How does a small protein grip a surface where charged side chains lie beside hydrophobic ones and exposed backbone? This site on an ArsC family reductase poses that problem: polar groups that give up water need new partners, and nonpolar ones need a close fit. All structures and binding effects here are computed, and only experiments could confirm them.

Target sequence: MLTIYGIPNCDTCRKARKWLEQNSVQHQFHDVRVDGLDIETLTRWADRSDWKELLNTRSLTWRKIPQADREDIAMGSAISLMLMQPTLIKRPILECEEFIAIGFTPEQYEKLIG

Starting minibinder: QKEVEVTALKVAEEGDYLNFVVDREGRLMMLPFTKEEANKAVGKRVDASIDTKGYRFFVYREDGRYRLRAERA

Structure prediction before any mutation:
């Protein structure tokens, strides 16, 4: 089963969901602002990818974190921050048994699913 | 179903949301409530486990602070 994690009012999330629907791909949507998020899920994403790739360092939330806390950030600290403020996580996350994908382009999804 | 009081380990503000980090049975999870929901003492169901029915969580105000209760669904 494919699960796409994100926020409904995110443009990239909407594009990803539209692509999946238009291509008749069965999936579940996990709305982080409705369903929440647990540390087990975040830890799994970090293990299946480079945890640094999960971080949305372009977000306002990231810029508000004191530089001292950002300079030497370790995986555990990053997971804690992302759990508390999910806007620090790049969106969407597409996950199934076979792969994890961070972000969305039609080319990326076509290669992984198509 | 008997409700159990849950203490938030951390509360983070994110836009119109309050993100409550709780520990349920050794699992840390973030439960988002809008500030409007939290101020009206209206809870919402958040599935705490991928493979189970999960929990129903309720937020309310008591003594000027936010409190959470949980019931297993």

The binder's third strand makes backbone hydrogen bonds with target L37 and I39, while its first two strands meet target R33, M84, Q85 and T87. Target residues are always labelled as such; all others are the binder's. Each variant is built from and compared with the parent sequence, the best design so far.

## Positions 17, 27 and 44

Suppose Y17N, R27K and K44R were present. Would the binder be poorer? Yes, it is predicted to be far poorer.

In the parent sequence, Y17 rests against target R33, R27 forms salt bridges with target D38 and E40, and loop residue K44 has no steady contact. The variant has no reliable placement. Losing the aromatic ring or arginine's broad charged group could be responsible.

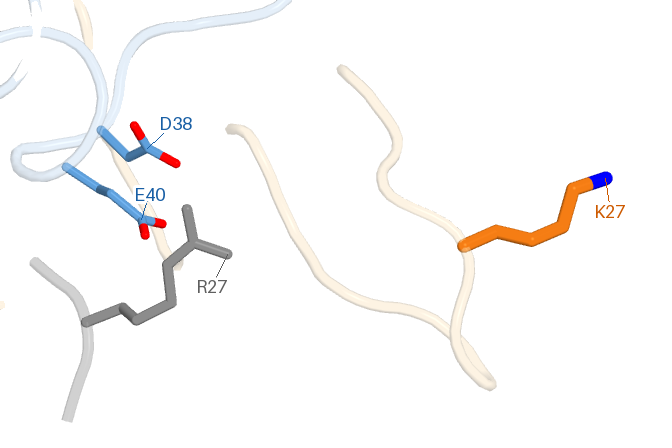
R27K laid onto the parent's pose near target D38 and E40, with the old side chain gray, the new one orange and target residues blue. Each close-up shows one of several predicted models, with close polar atoms joined by dashes; the text counts only contacts that most of the models share.

## Positions 29 and 30

Could you say whether M29F with M30V is a favourable change? Yes, it is predicted to be favourable, and this variant becomes the parent sequence.

F29 lies against target D38, as methionine does. V30 keeps the backbone bond to target L37 and the packing against target L83 and P86, while trading contact with target G36 for L37. Valine favours strands and may fit this hydrophobic patch neatly, though neither replacement is tested alone. Elsewhere, R61 gains a salt bridge to target D35, Y66 settles against that aspartate, and P32 leaves target G36.

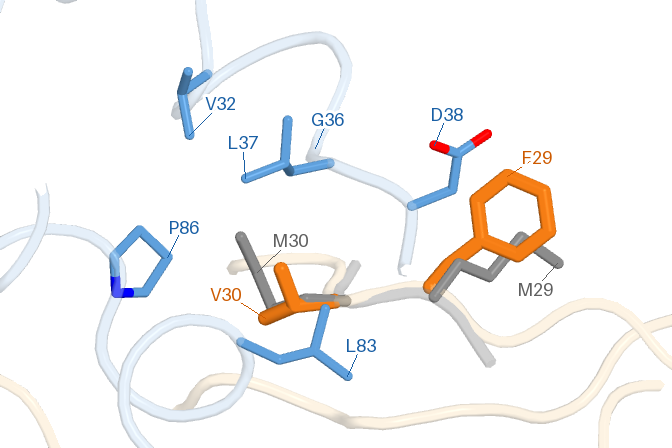
M30V and M29F beside target L37, D38, L83 and P86.

## Positions 12, 32 and 61

Do A12Q, P32E and R61N hurt binding? Yes, predicted binding suffers badly.

A12 touches target M84, P32 touches target R33, and R61 pairs with target D35. The variant cannot be placed with confidence, perhaps because glutamine crowds the methionine or neutral asparagine cannot sustain the salt bridge.

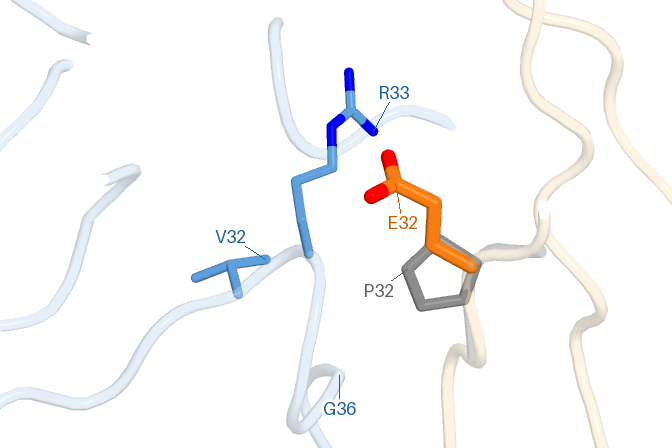
P32E laid onto the parent's pose near target V32, R33 and G36.

## Positions 17, 21 and 65

What's the verdict on Y17W, V21T and R65H? Unfavourable, with much weaker predicted binding.

Y17 meets target R33, V21 meets target M84, and R65 grazes target V34. A bulkier ring or a hydroxyl beside methionine might fit poorly, but the variant's contacts are uncertain.

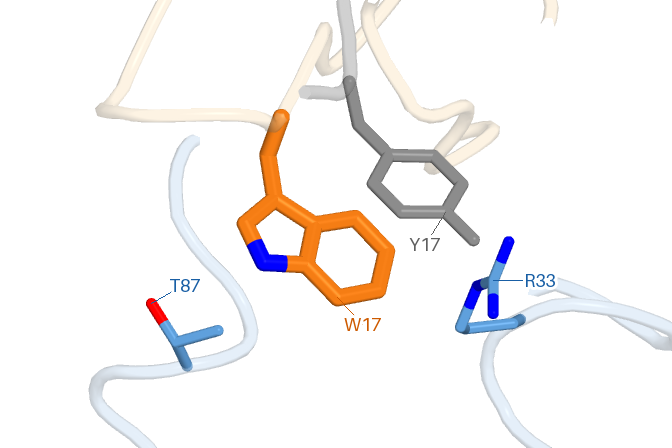
Y17W beside target R33 and T87.

## Positions 14 and 28

Does the variant with E14D and L28E bind more tightly than the parent sequence? No, modelled binding is far weaker.

E14 forms a salt bridge with target R33 and hydrogen bonds to target T87, on both backbone and side chain. L28 lies against target I39. No dependable pose emerges; aspartate may fall short despite keeping the charge, and E28 would bring an acid to a hydrophobic contact.

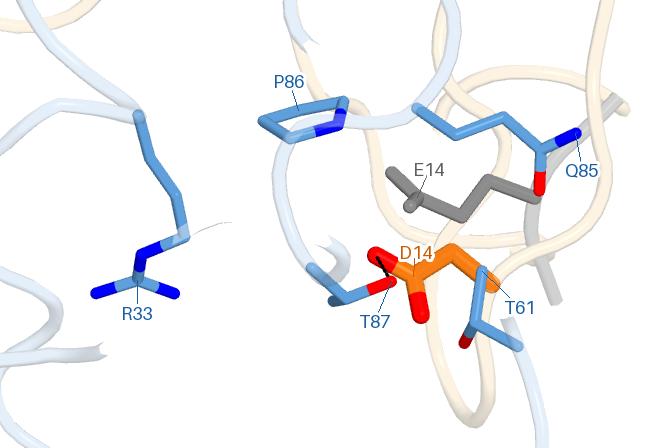
E14D near target R33, Q85 and T87.

## Positions 14, 30 and 66

Would you keep the variant with E14N, V30Y and Y66R, or drop it? Drop it; predicted binding falls sharply.

Asparagine lacks E14's charge and reach toward target R33 and T87, tyrosine may overfill V30's place beside target L37 and L83, and arginine removes the ring against target D35. Without a trustworthy pose, each remains a suspect.

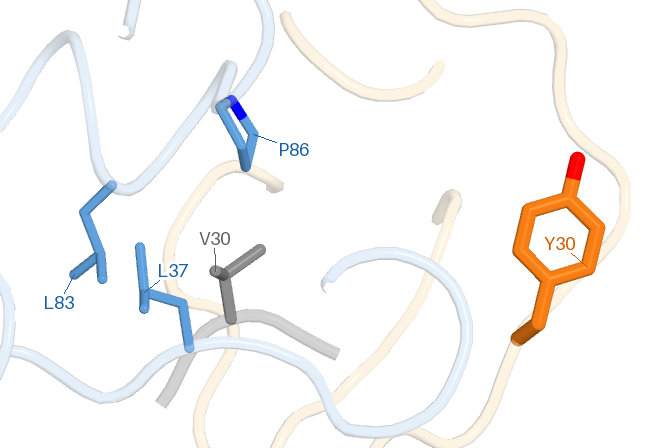
V30Y laid onto the parent's pose near target L37, L83 and P86.

## Positions 10, 27 and 30

Suppose the binder carried K10Q, R27V and V30I. Would it bind less well? Yes, much less well in the prediction.

K10 touches target M84, R27 pairs with target D38 and E40, and V30 occupies the hydrophobic patch. The new contacts are unresolved, but V27 cannot form salt bridges, and even isoleucine's extra carbon might crowd position 30.

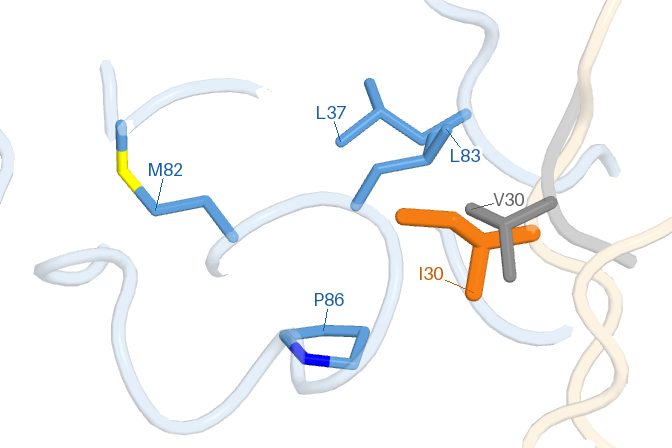
V30I among target L37, M82, L83 and P86.

## Positions 13, 14 and 19

Is the combination of E13L, E14Y and N19L favourable? No, it is predicted to be strongly unfavourable.

E13's backbone hydrogen-bonds to target Q85, E14 bonds to target T87, and N19 bonds to the backbone of target M84. The variant finds no convincing position, plausibly because tyrosine and leucine cannot reproduce the side-chain bonds of E14 and N19.

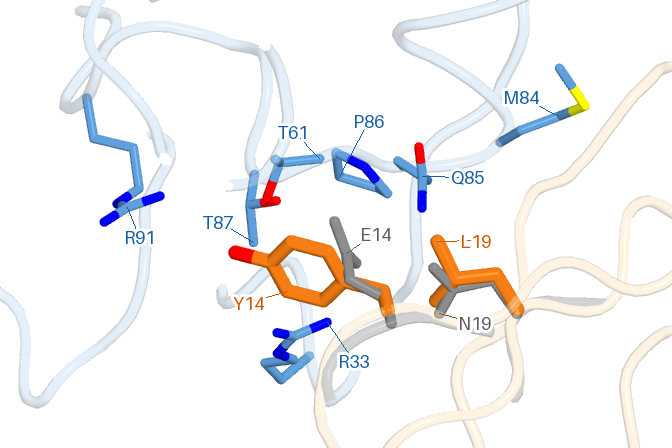
E14Y and N19L laid onto the parent's pose near target R33, M84, Q85 and T87.

## Positions 10, 29 and 66

Do K10D, F29M and Y66W hurt binding? No, they are predicted to help, and all three enter the parent sequence.

W66 keeps tyrosine's contact with target D35 and adds a hydrogen bond to its backbone, a role suited to the indole NH. M29 still meets target D38, while D10 only brushes target M84. L28 gains contact with target L83, and R27 loses its bridge to target E40. The new hydrogen bond may contribute, but it is not isolated.

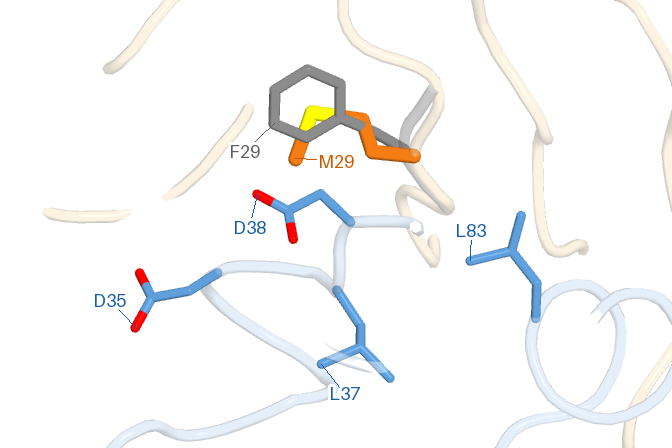
F29M near target D35, L37, D38 and L83.

## Positions 14, 27 and 28

What's the verdict on E14R, R27K and L28Y? Unfavourable, with a large loss of computed binding.

E14 pairs with target R33, R27 pairs with target D38, and L28 nestles against target I39 and L83. The variant's pose is uncertain. R14 could repel target R33, and tyrosine may be too bulky for leucine's place.

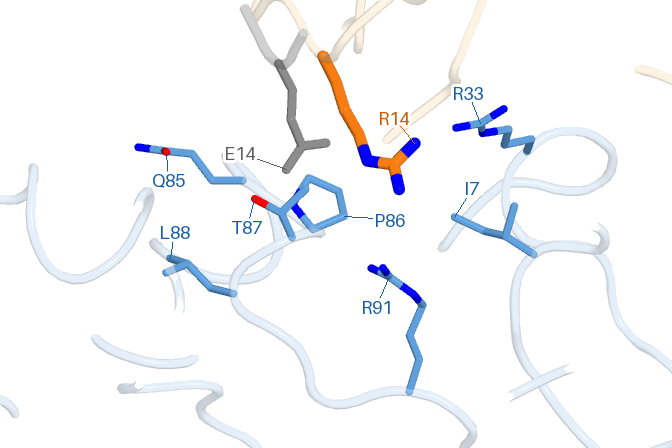
E14R near target R33, Q85, T87 and R91.

## Positions 12, 29 and 30

Does the variant with A12T, M29K and V30I bind more tightly? No, it is expected to bind far more weakly.

A12 touches target M84, M29 touches target D38, and V30 touches target L37 and L83. Lysine beside aspartate looks attractive, yet no credible complex results. Added bulk at 12 or 30 may obstruct the fit.

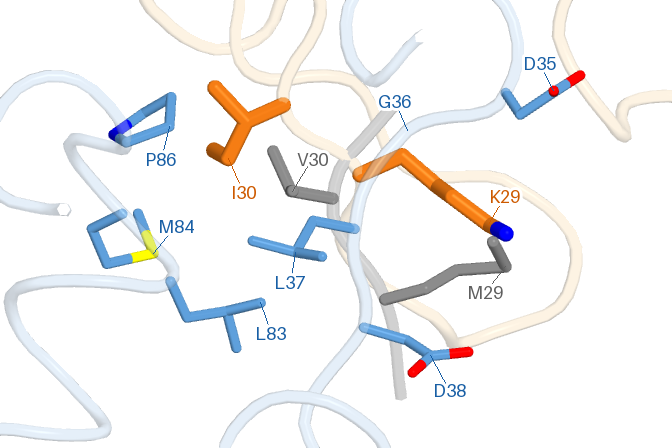
V30I and M29K near target L37, D38 and L83.

## Positions 12 and 28

Would you keep A12P with L28F, or drop the pair? Drop it; modelled binding suffers greatly.

A12 faces target M84, and L28 faces target I39 and L83. The variant lacks a reliable pose. Proline has no backbone NH and may distort the first strand, while phenylalanine's rigid ring may fit poorly.

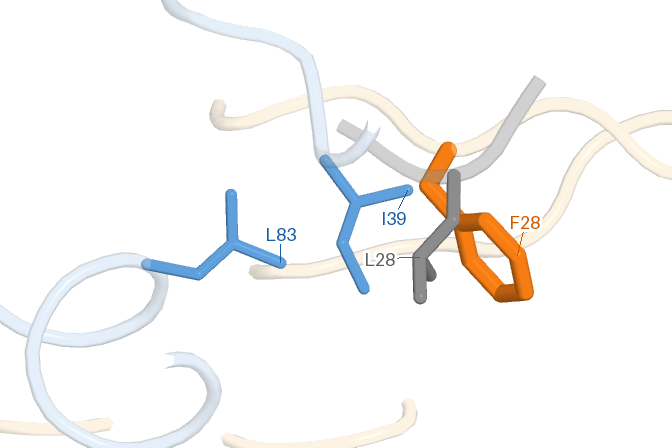
L28F laid onto the parent's pose beside target I39 and L83.

## Positions 10, 29 and 31

Suppose D10M, M29Y and L31H were present. Would this be a poorer binder? Yes, a far poorer one by prediction.

M29 rests on target D38, whereas D10 only skims target M84, and L31 target D35 and G36. The variant cannot be confidently positioned, and these modest contacts do not explain so large a loss.

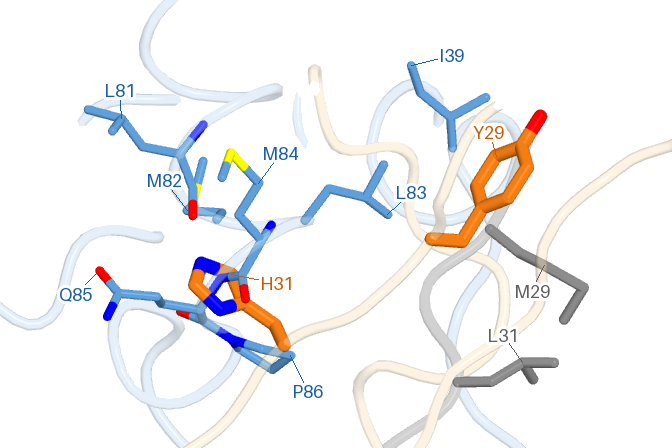
M29Y and L31H laid onto the parent's pose, with target I39, L83, M84 and P86.

## Positions 2, 24 and 40

Would you call K2R, R24L and K40E a favourable set? Yes, predicted binding improves, and this becomes the parent sequence.

None of these positions steadily touches the target, before or after. M29 gains contact with target L37, so the effect may be indirect, but the contacts do not reveal its cause.

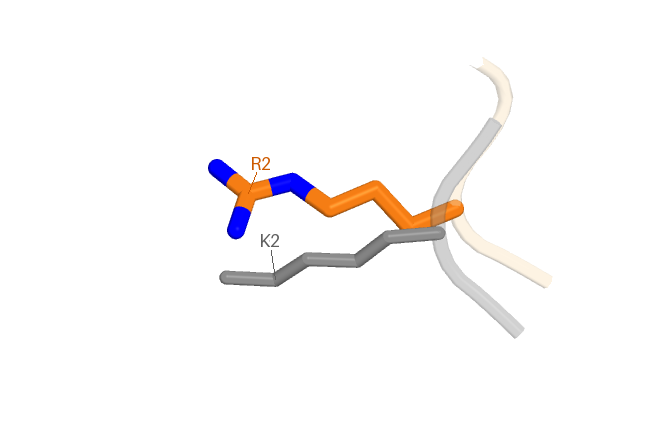
K2R, with no target residue close enough to draw.

## Positions 45, 52 and 57

Do R45P, T52K and F57Y hurt binding? No, predicted binding is essentially unchanged, and the parent sequence stays.

Positions 45 and 52 lie in loops and 57 in the fourth strand. Neither old nor new residues make lasting target contacts, which probably explains the tolerance.

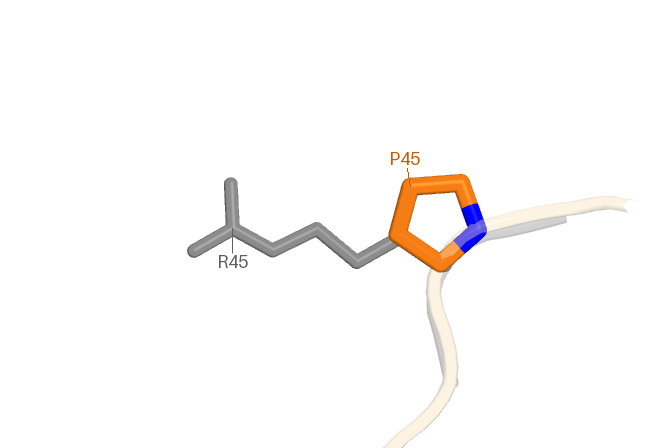
R45P, with no target residue near enough to show.

## Positions 14, 29 and 61

What's the verdict on E14T, M29K and R61L? Unfavourable, with far weaker modelled binding.

In this parent sequence, E14 bonds to target T87 without the bridge to target R33. M29 lies along target L37 and D38, and R61 pairs with target D35. The new arrangement is unclear, but threonine is probably too short, and leucine cannot make a salt bridge.

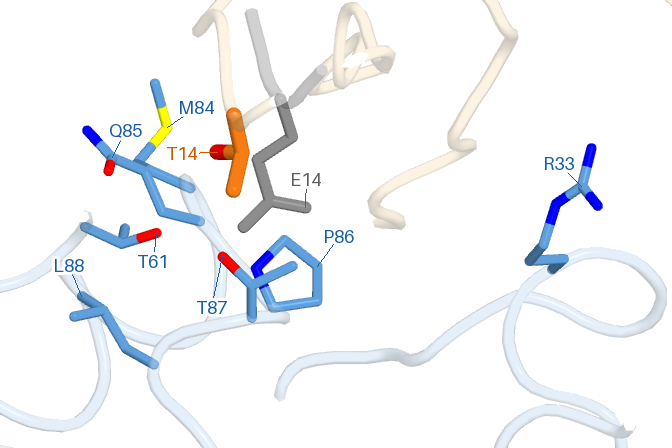
E14T near target R33, Q85 and T87.

## Positions 19, 30 and 61

Does the variant with N19Q, V30F and R61Q bind more tightly? No, computed binding is much weaker.

No secure pose is found. A longer amide may misalign N19's bond to the backbone of target M84, phenylalanine may crowd target L37 and L83, and Q61 lacks the charge that complements target D35.

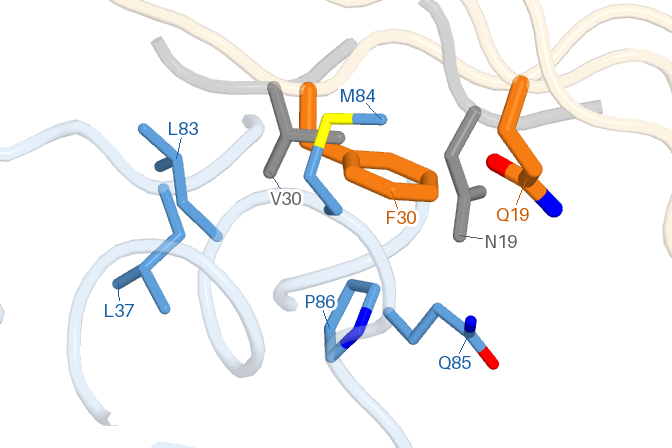
V30F and N19Q near target L37, L83, M84 and P86.

## Positions 28, 49 and 57

Would you keep the variant with L28K, S49E and F57Y, or drop it? Either would do; predicted binding hardly shifts, so the parent sequence stands.

K28 preserves leucine's backbone bond with target I39 and its packing against target I39 and L83, presumably using its flexible hydrocarbon stem. Positions 49 and 57 remain without steady target contacts.

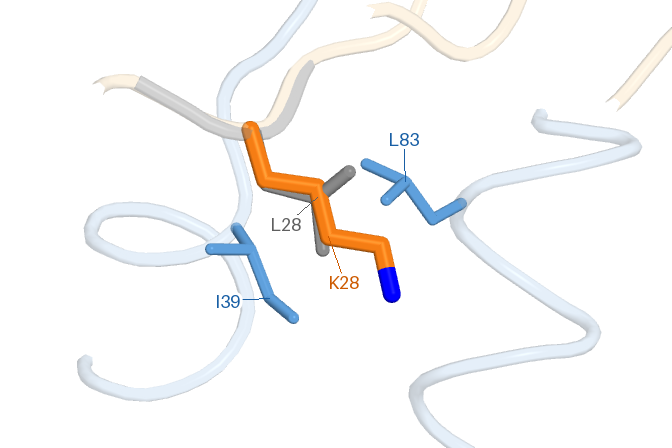
L28K beside target I39 and L83.

## Positions 13 and 14

Suppose E13S and E14V were present. Would binding be poorer? Yes, it is predicted to be far poorer.

The variant has no dependable placement. E13 bonds to target Q85 through backbone, which serine retains, so the likelier cause is valine's inability to replace E14's side-chain hydrogen bonding to target T87.

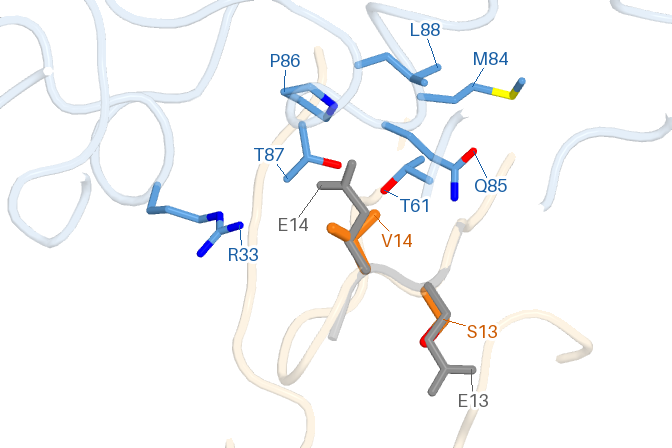
E14V and E13S laid onto the parent's pose near target R33, Q85 and T87.

## What this target wants

The best design is the variant that adds K2R, R24L and K40E to the inherited K10D, M30V and Y66W. Its predicted binding is far better than the starting design's, and its interface is modelled with confidence.

Final sequence: QREVEVTALDVAEEGDYLNFVVDLEGRLMVLPFTKEEANEAVGKRVDASIDTKGYRFFVYREDGRWRLRAERA

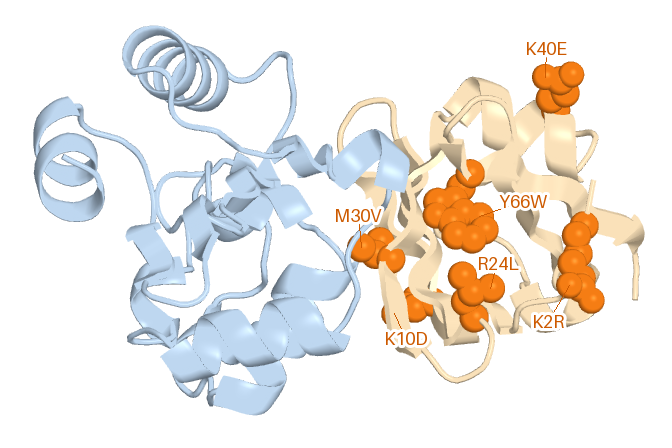
The final complex, with the target pale blue, the binder pale orange and side chains that differ from the start as orange spheres.

The predictions favour a strand whose backbone pairs with target I39 and L37 through positions 28 and 30. Compact valine suits 30, while 28 accepts leucine or lysine against target I39 and L83. Between them, methionine and phenylalanine both appear in improved variants.

Around this core, they favour glutamate at 14 for target T87, asparagine at 19 for the backbone of target M84, and arginines at 27 and 61 for target D38 and D35. Tryptophan at 66 offers target D35 both packing and a hydrogen bond. Small, nonpolar A12 and V21 cover target M84, while Y17 and P32 meet target R33.

They argue against replacing E14, enlarging A12 or V30, removing R61's charge, or placing an aromatic or acidic residue at 28. Because every variant combines replacements, these cautions rest on recurring patterns rather than isolated effects.